Client: A tyrosine stands out on the helix near the end of my target, a transposase IS200-like domain-containing protein. How does my 65-residue minibinder meet it?

The target is: MEKETDLRRGRHVVFNLHVHLVFVTKYRQKVFTKEILDDMQQIFESVCSDFEAQLVEFDGENDHVHLLVNYPPKVSISKLVNNLKGVSSRMIRRKNYPSIREKLWGGALWSPSYFAGSCGGAPISIIRQYIEQQNTPD

The starting binder is: EVLLKETIDMPRSELTSRTYKRLADRALDLAYELSDDDDEEIVVEMIIEPNPEDGRARISFYLRV

A model of the two together, with the target as the first chain:
């Protein structure tokens, strides 16, 4: 029952909750490369695991990322977002990637704003398809 | 705390990945424009509530400061 993927089973129903998050780089700077996004995906997976959540889908472009996260009801989305942004900013900056170093001076990686989308029981496939399209080049 | 609430009602058949993309992109662009100096946290929430009984879906937008 601690797993986020439990099925509904009578009196001990565990809801599967999903949130679609979008984070945008500070000043919408185009700094992400494939290598950075791959690194970031692993960082986000680790943070989600610490919250007993699961990163179901991840993709991005050069100035933003999309996450689809499955989470248990006890998780505060704002706390999850704060950790996702904070940890990824610290770890990515330590890698000293040239594209980030050159365009983001001494500042945060992420804009403080974010998008959170949820479907009250609607098919997750719609959101997954949207996120997958972000990864497809022209 | 809630700066904007907007609700859209549409047939569930029109709720495709392309429609979702358009709505989500518009909501995110609006949040970015409202935080022009990029030092304010604005949370854009989009909530989709399909109604299985009438074949429609309600999409609600909230901005939180």
């Amino acid at each position: 029952m601690e797993k986020e993927t439990d099925l509904r089973r009578g009196r001990h129903v565990v809801f599967n909750l999903h949130v679609h998050l979008v984070f945008v780089t500070k000043y919408r700077q185009k700094v992400f490369t494939k290598e950075i996004l791959d690194d970031m995906q692993q960082i986000f997976e680790s943070v989600c695991s610490d919250f007993e959540a699961q990163l179901v889908e991840f993709d991005g472009e050069n100035d933003h990322v999309h996450l689809l996260v499955n989470y248990p009801p006890k998780v505060s989305i704002s706390k999850l977002v704060n950790n996702l942004k904070g940890v990824s900013s610290r770890m990515i900056r330590r890698k000293n990637y040239p594209s980030i170093r050159e365009k983001l001076w001494g500042g945060a990686l992420w804009s403080p704003s974010y998008f959170a989308g949820s479907c009250g029981g609607a098919p997750i496939s719609i959101i997954r398809q949207y996120i997958e399209q972000q990864n497809t080049p022209d | 705390e809630v700066l904007l609430k907007e609700t859209i009602d549409m047939p569930r058949s029109e709720l495709t990945s392309r429609t979702y993309k358009r709505l989500a992109d518009r909501a995110l662009d609006l949040a970015y424009e409202l935080s022009d100096d990029d030092d304010e946290e604005i949370v854009v929430e989009m909530i989709i509530e399909p109604n299985p009984e009438d074949g429609r879906a309600r999409i609600s937008f909230y901005l939180r400061v």

Consultant: That is target Tyr130, and the binder's first helix lies against it. The binder's second strand pairs, backbone to backbone, with the target strand from Tyr114 to Ser118. All structures and binding effects here are computed from modelled interfaces, not measured.

Client: The first mutant has Ala24Lys, Glu41Tyr, Val44Leu and Ile48Thr. The old side chains touch target Tyr130, Pro112, Phe115 and Cys119, respectively. How would this change the interaction?

Consultant: It is predicted to weaken it greatly, so the start remains the running best. No reliable placement emerges. Lysine may crowd target Tyr130, but any of the four could be responsible.

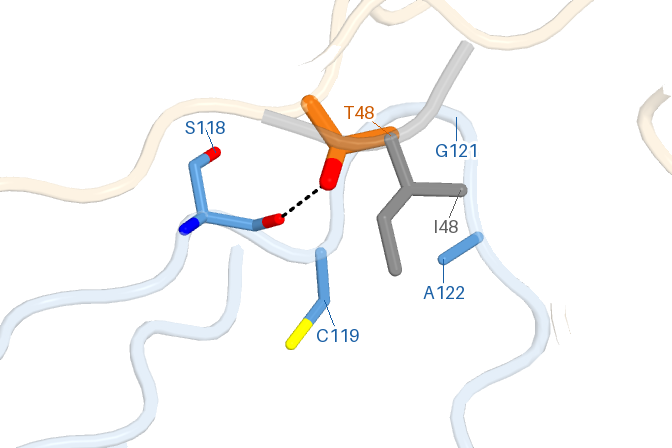
Ile48Thr near target Ser118 and Cys119, with the old side chain gray, the new one orange and target residues blue. These views use one predicted model apiece and draw its polar contacts as dashes; the description keeps to bonds found in a majority of the models.

Client: Helix residue Tyr32 rests against target Val24 and Arg28, while loop residue Asp54 has no lasting contact. Is binding worse or better with Tyr32Asp and Asp54Thr?

Consultant: Far worse, by prediction. The binder finds no convincing position, so there are no contacts to show which substitution matters, or why.

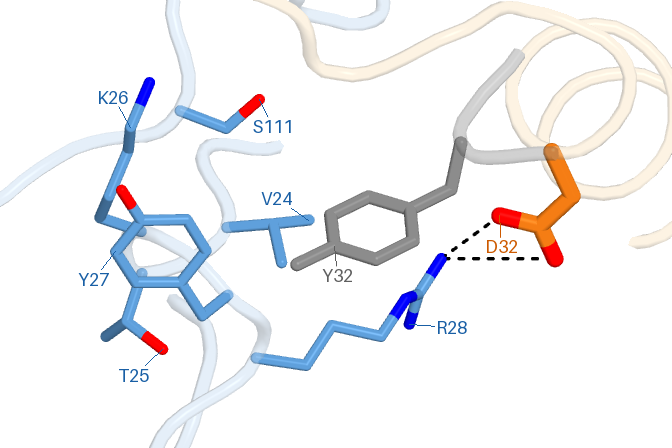
Tyr32Asp near target Val24, Lys26 and Arg28.

Client: Binder Ala24 touches target Tyr130, and Ile42 makes backbone hydrogen bonds to target Ser113 and Tyr114. Does Ala24Val with Ile42Val improve binding, or is it a liability?

Consultant: It improves predicted binding, and both carry forward. Binder Val24 reaches target His20 as well as Tyr130, while Val42 keeps the backbone bonds. The larger side chain at 24 may fill a gap, although neither change appears alone. The gain comes despite lost hydrogen bonds to target Gln129 and Tyr130 and a lost contact with target Ile126.

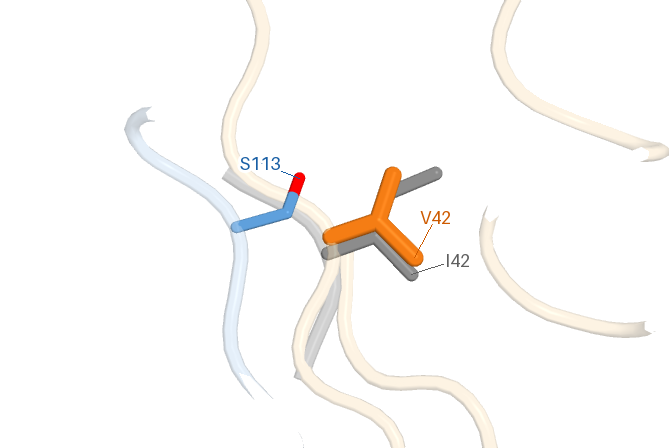
Ile42Val beside target Ser113.

Client: Helix residue Arg22 has no steady partner, and the backbone of loop residue Asp38 bonds to target Lys26. Would Arg22Lys with Asp38Glu hurt the binder's grip?

Consultant: No, predicted binding holds steady, and the running best stays. Glu38 only grazes target Lys26 and Pro112, suggesting that the backbone bond is dispensable. Both substitutions preserve charge.

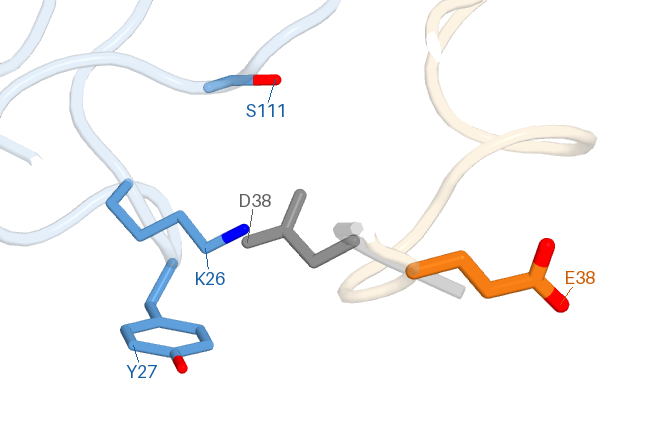
Asp38Glu near target Lys26, Tyr27 and Ser111.

Client: Binder Leu15 grazes target Ile126, Tyr32 touches target Val24, Pro50 meets target Gly121, and Leu34 has no regular contact. How would Leu15Phe, Tyr32Asp, Leu34Ala and Pro50Ile change the interaction?

Consultant: They are predicted to strengthen it, and all four join the running best. Phe15, in a loop, lies against target Ala122 and Ile126. Ile50 also meets that alanine, Asp32 forms a salt bridge with target Arg28, and Ala34 stays out of contact. Added nonpolar contact and charge pairing may both help. Tyr32Asp was also in a failed mutant, so its company evidently matters.

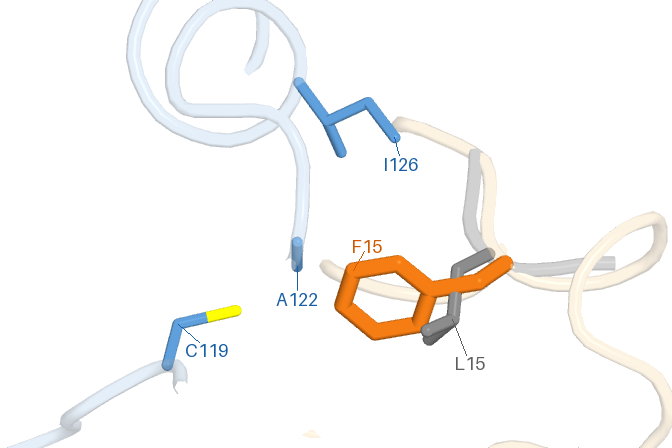
Leu15Phe near target Cys119, Ala122 and Ile126.

Client: Binder Tyr20 hydrogen-bonds to target His20 and nestles against target Ile126, Ile127 and Tyr130. Binder Ala27, Ile48 and Ile50 touch target Phe115, Cys119 and Ala122, respectively. Is binding worse or better with Tyr20Ser, Ala27Leu, Ile48Tyr and Ile50Val?

Consultant: Much worse in the prediction, with no dependable binding arrangement. Serine is probably too small to fill the tyrosine's place, though the other changes may contribute.

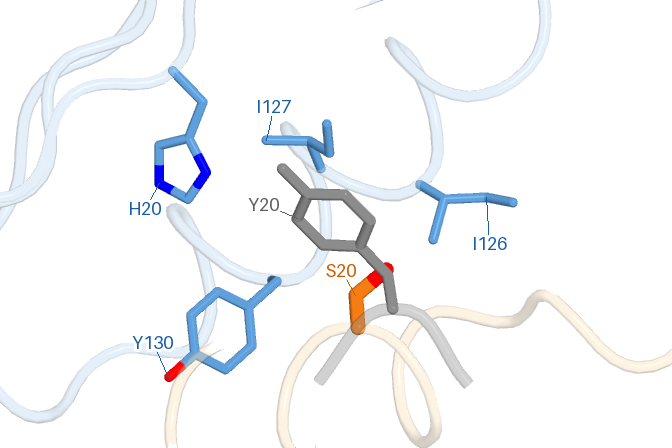
Tyr20Ser among target His20, Ile126, Ile127 and Tyr130.

Client: Binder Thr16 brushes target Ile126, Lys21 leans on target Tyr130, Val42 bonds to target Ser113 and Tyr114, and Ile50 meets target Ala122. Do Thr16Trp, Lys21Ile, Val42Leu and Ile50Tyr improve binding, or are they a liability?

Consultant: They're a severe predicted liability. The added bulk may not fit, but without a trustworthy complex the cause stays open.

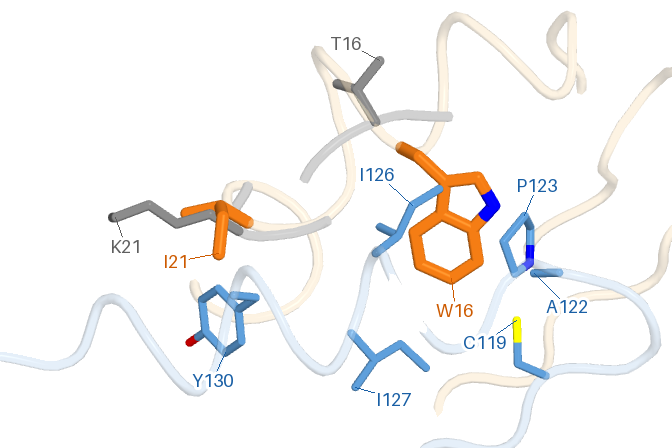
Thr16Trp and Lys21Ile, overlaid on the earlier design's pose, near target Pro123, Ile126 and Tyr130.

Client: Binder Lys21 touches target Tyr130, while strand residues Val44, Ile48 and Ile50 touch target Phe115, Cys119 and Ala122. Would Lys21Met, Val44Leu, Ile48Asn and Ile50Met hurt the grip?

Consultant: Yes, they are expected to weaken binding sharply, and the binder's position becomes uncertain. Valine and isoleucine branch near the backbone and favor strands, so replacing three may unsettle the pairing strand.

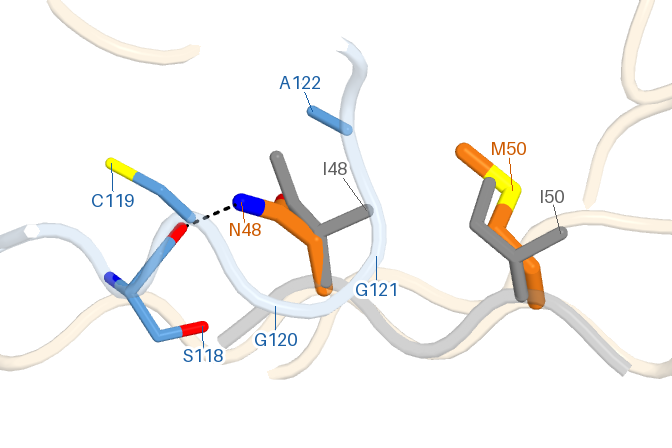
Ile48Asn and Ile50Met along target Ser118 to Ala122.

Client: Helix residue Ala31 makes no consistent target contact. How would Ala31Leu change the interaction?

Consultant: It would strengthen the modelled interaction, and it carries forward. Leu31 reaches target Tyr114, and binder Leu28 gains contact with target Val22. This lone substitution earns the credit, probably because leucine spans a gap that alanine cannot.

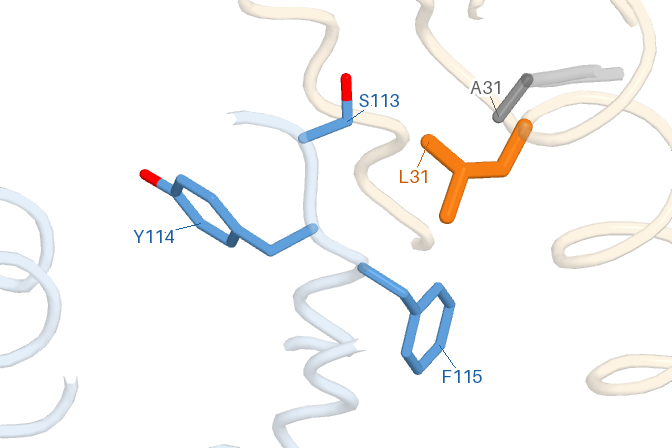
Ala31Leu beside target Ser113, Tyr114 and Phe115.

Client: Binder Leu31 now touches target Tyr114, and strand residue Met46 lies on target Phe115. Is binding worse or better with Leu31Phe and Met46Ser?

Consultant: Far worse, as predicted. Phe31 touches target Val24 and Ser113 through Phe115, and Ser46 keeps the backbone bonds and the Phe115 contact. However, binder Tyr20 loses target Ile126, and Leu28 loses target Val22. The ring may wedge the helix away, or serine may bury too little surface.

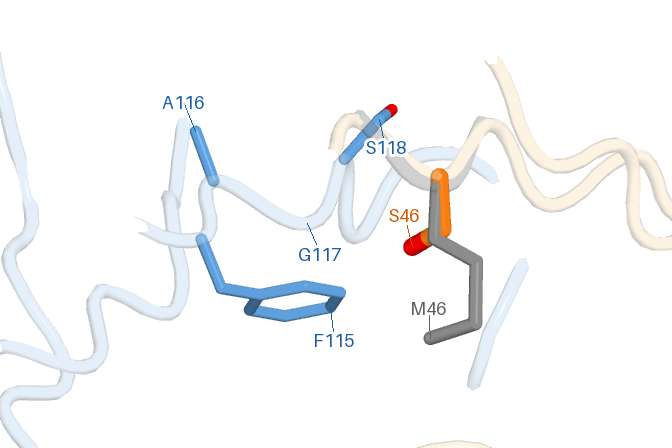
Met46Ser along target Phe115 to Ser118.

Client: Binder Glu40 skims target Pro112 and Ser113, Val42 and Met46 pair with the target strand, and Arg64 has no steady contact. Do Glu40Gln, Val42Ala, Met46Arg and Arg64Met improve binding, or are they a liability?

Consultant: They're a large liability in the prediction. The contacts hardly explain it, since the pairing persists and Arg46 touches target Gly117 as well as Phe115. Possibly a charge is costly beside that ring, or alanine supports the strand poorly.

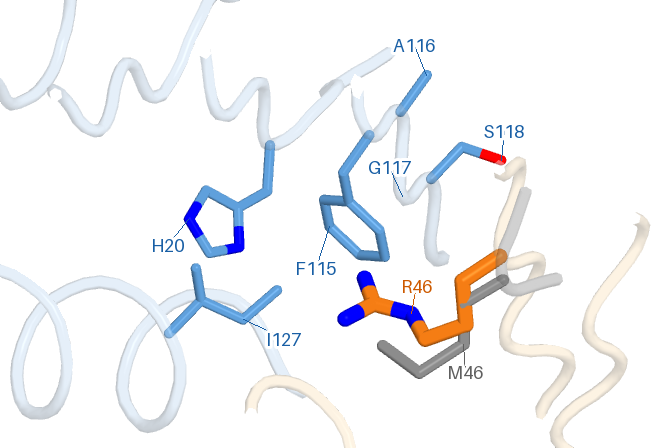
Met46Arg near target His20, Phe115, Gly117 and Ile127.

Client: Strand residue Val43 rests on target Tyr114. Would Val43Ile hurt the grip?

Consultant: No, binding is expected to hold steady. Ile43 meets the same ring, so the extra carbon seems to add little. The running best keeps valine.

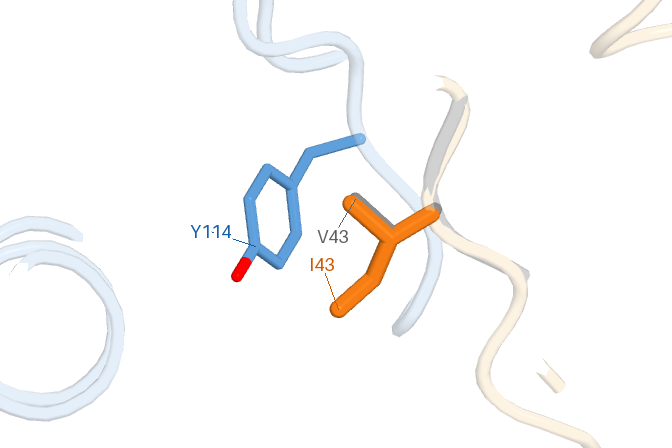
Val43Ile beside target Tyr114.

Client: Helix residue Lys21 lies along target Tyr130. How would Lys21Arg change the interaction?

Consultant: It likely wouldn't change predicted binding, and it isn't kept. Arg21 touches the same tyrosine, presumably through a similar hydrocarbon stem.

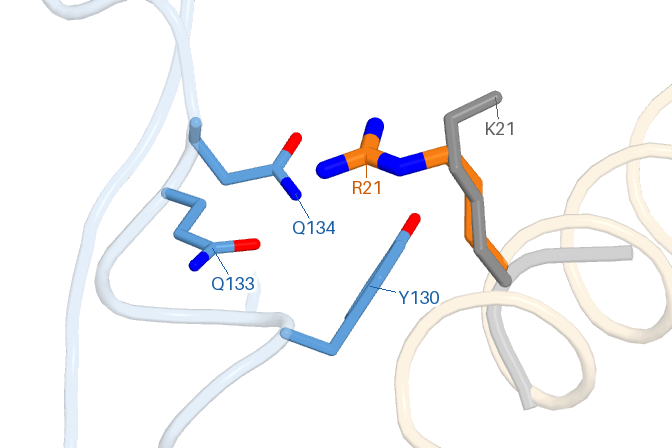
Lys21Arg near target Tyr130, Gln133 and Gln134.

Client: With binder Lys21 on target Tyr130 and Val43 on target Tyr114, is binding worse or better with Lys21Arg and Val43Ile together?

Consultant: Neither; the prediction is about the same, so the running best stands. Both ring contacts persist, and Arg21 adds a hydrogen bond to target Gln133. That bond may merely replace one with water.

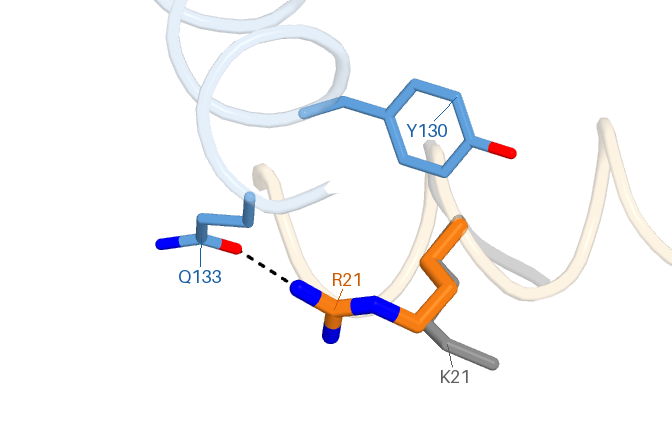
Lys21Arg beside target Tyr130 and Gln133.

Client: Binder Tyr20 sits among target His20, Ile126, Ile127 and Tyr130, and Lys21 also touches that last ring. Does Tyr20Asn with Lys21Ile improve binding, or is it a liability?

Consultant: It's a major predicted liability. Asn20 retains only target Ile126, losing the other contacts and the hydrogen bond to His20. Ile21 still meets target Tyr130, and binder Ser17 trades packing against target Gln129 for a hydrogen bond. Losing the aromatic ring is the likelier cause, though Lys21Ile is not cleared.

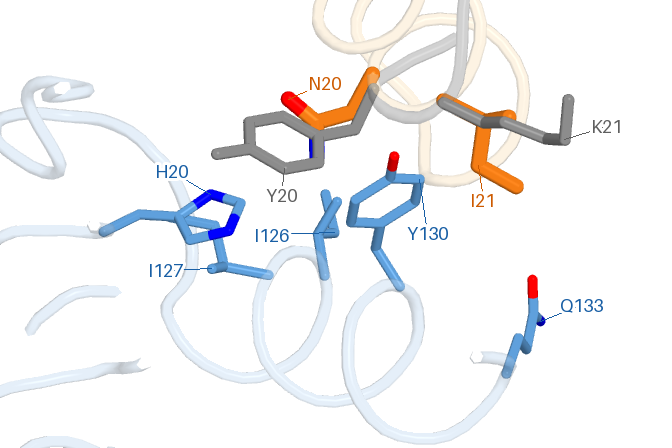
Tyr20Asn and Lys21Ile near target His20, Ile126, Ile127 and Tyr130.

Client: Would Lys21Glu, reversing the charge of the side chain on target Tyr130, hurt the grip?

Consultant: No, computed binding holds steady, and lysine stays. Glu21 still lies on the ring, which suggests that the stem matters more here than the charge.

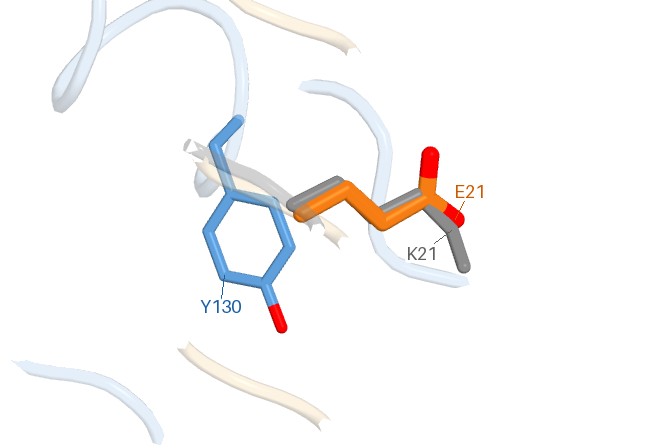
Lys21Glu beside target Tyr130.

Client: Loop residue Arg12 grazes target Pro123. Helix residues Ser17 and Ala27 touch target Gln129 and Phe115, and Val43 touches target Tyr114. How would Arg12Leu, Ser17Val, Ala27Gly and Val43Ile change the interaction?

Consultant: They are predicted to strengthen it, and all four carry forward. Val17 contacts target Ile126, Gln129 and Tyr130, while Ile43 keeps its partner. Leu12 has no lasting contact, Gly27 only brushes target Phe115, and binder Phe15 loses target Ala122. Valine's broader nonpolar contact is a plausible source of the gain, but no mutant isolates it.

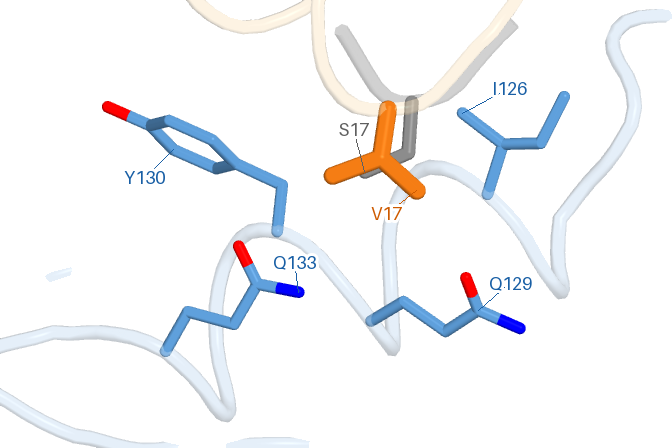
Ser17Val near target Ile126, Gln129 and Tyr130.

Client: Binder Leu31 touches target Ser113 and Tyr114, Glu41 meets target Pro112, Ile43 rests on target Tyr114, and Glu45 skims target Ala116. Is binding worse or better with Leu31Trp, Glu41Trp, Ile43Trp and Glu45Trp?

Consultant: Far worse by prediction, so none is kept. Every tryptophan finds a contact, with Trp31 adding target Val24 and Phe115. Yet binder Val24 loses target His20, Leu28 loses target Val22, and Asp39 loses its salt bridge to target Lys26. As with Phe31, bulk may be displacing the helix.

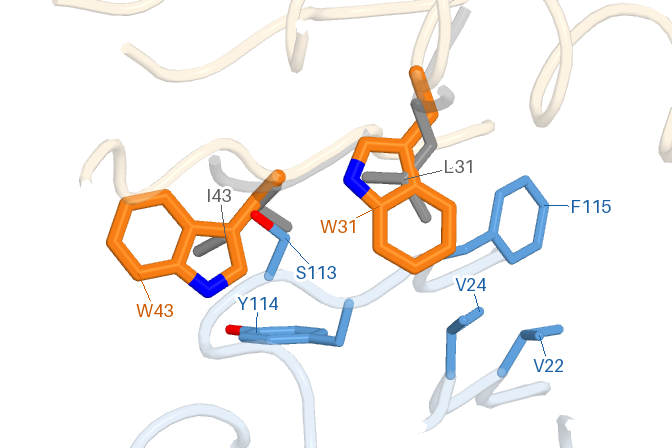
Leu31Trp and Ile43Trp near target Val22, Val24, Tyr114 and Phe115.

Client: Which design is best overall?

Consultant: The one completed by Arg12Leu, Ser17Val, Ala27Gly and Val43Ile. It is predicted to bind far better than the start, with a confidently modelled interface.

Its sequence is: EVLLKETIDMPLSEFTVRTYKRLVDRGLDLLDEASDDDDEEVIVEMIIEINPEDGRARISFYLRV

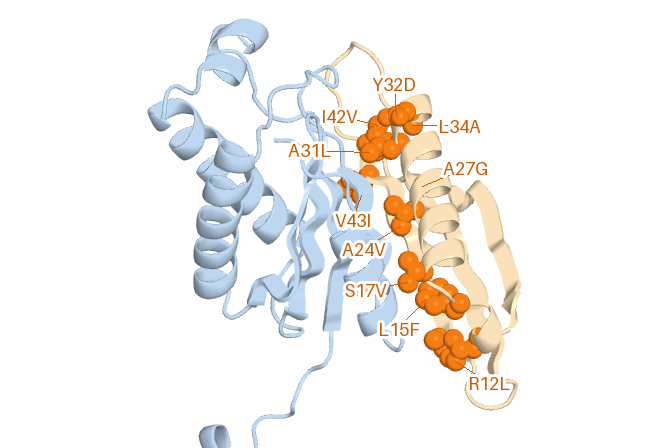
The final complex, with the target pale blue, the binder pale orange and side chains that differ from the start as orange spheres.

Client: What does this target want from a binder?

Consultant: The predictions favor a paired strand beside a closely fitted helix. Binder Val42, Val44 and Met46 bond through their backbones to target Tyr114, Ala116 and Ser118, while nonpolar side chains at 43, 44 and 46 cover target Tyr114 and Phe115.

On the helix, they favor tyrosine at 20, bonded to target His20 and seated against target Ile126, Ile127 and Tyr130. Valines at binder 17 and 24 and the loop's Phe15 extend that patch, though each arrived with other changes. Leucine at 31 is the clearest single gain, and Leu28 covers target Val22. At the edge, binder Asp32 and Asp39 pair with target Arg28 and Lys26, while binder position 21 accepts long side chains of either charge.

Judging from combined mutants, the predictions disfavor small polar residues at 20, aromatic rings at 31, serine or arginine at 46, and replacing several of the strand's valines and isoleucines at once. They favor filling a gap only as far as the neighboring contacts can stay in place.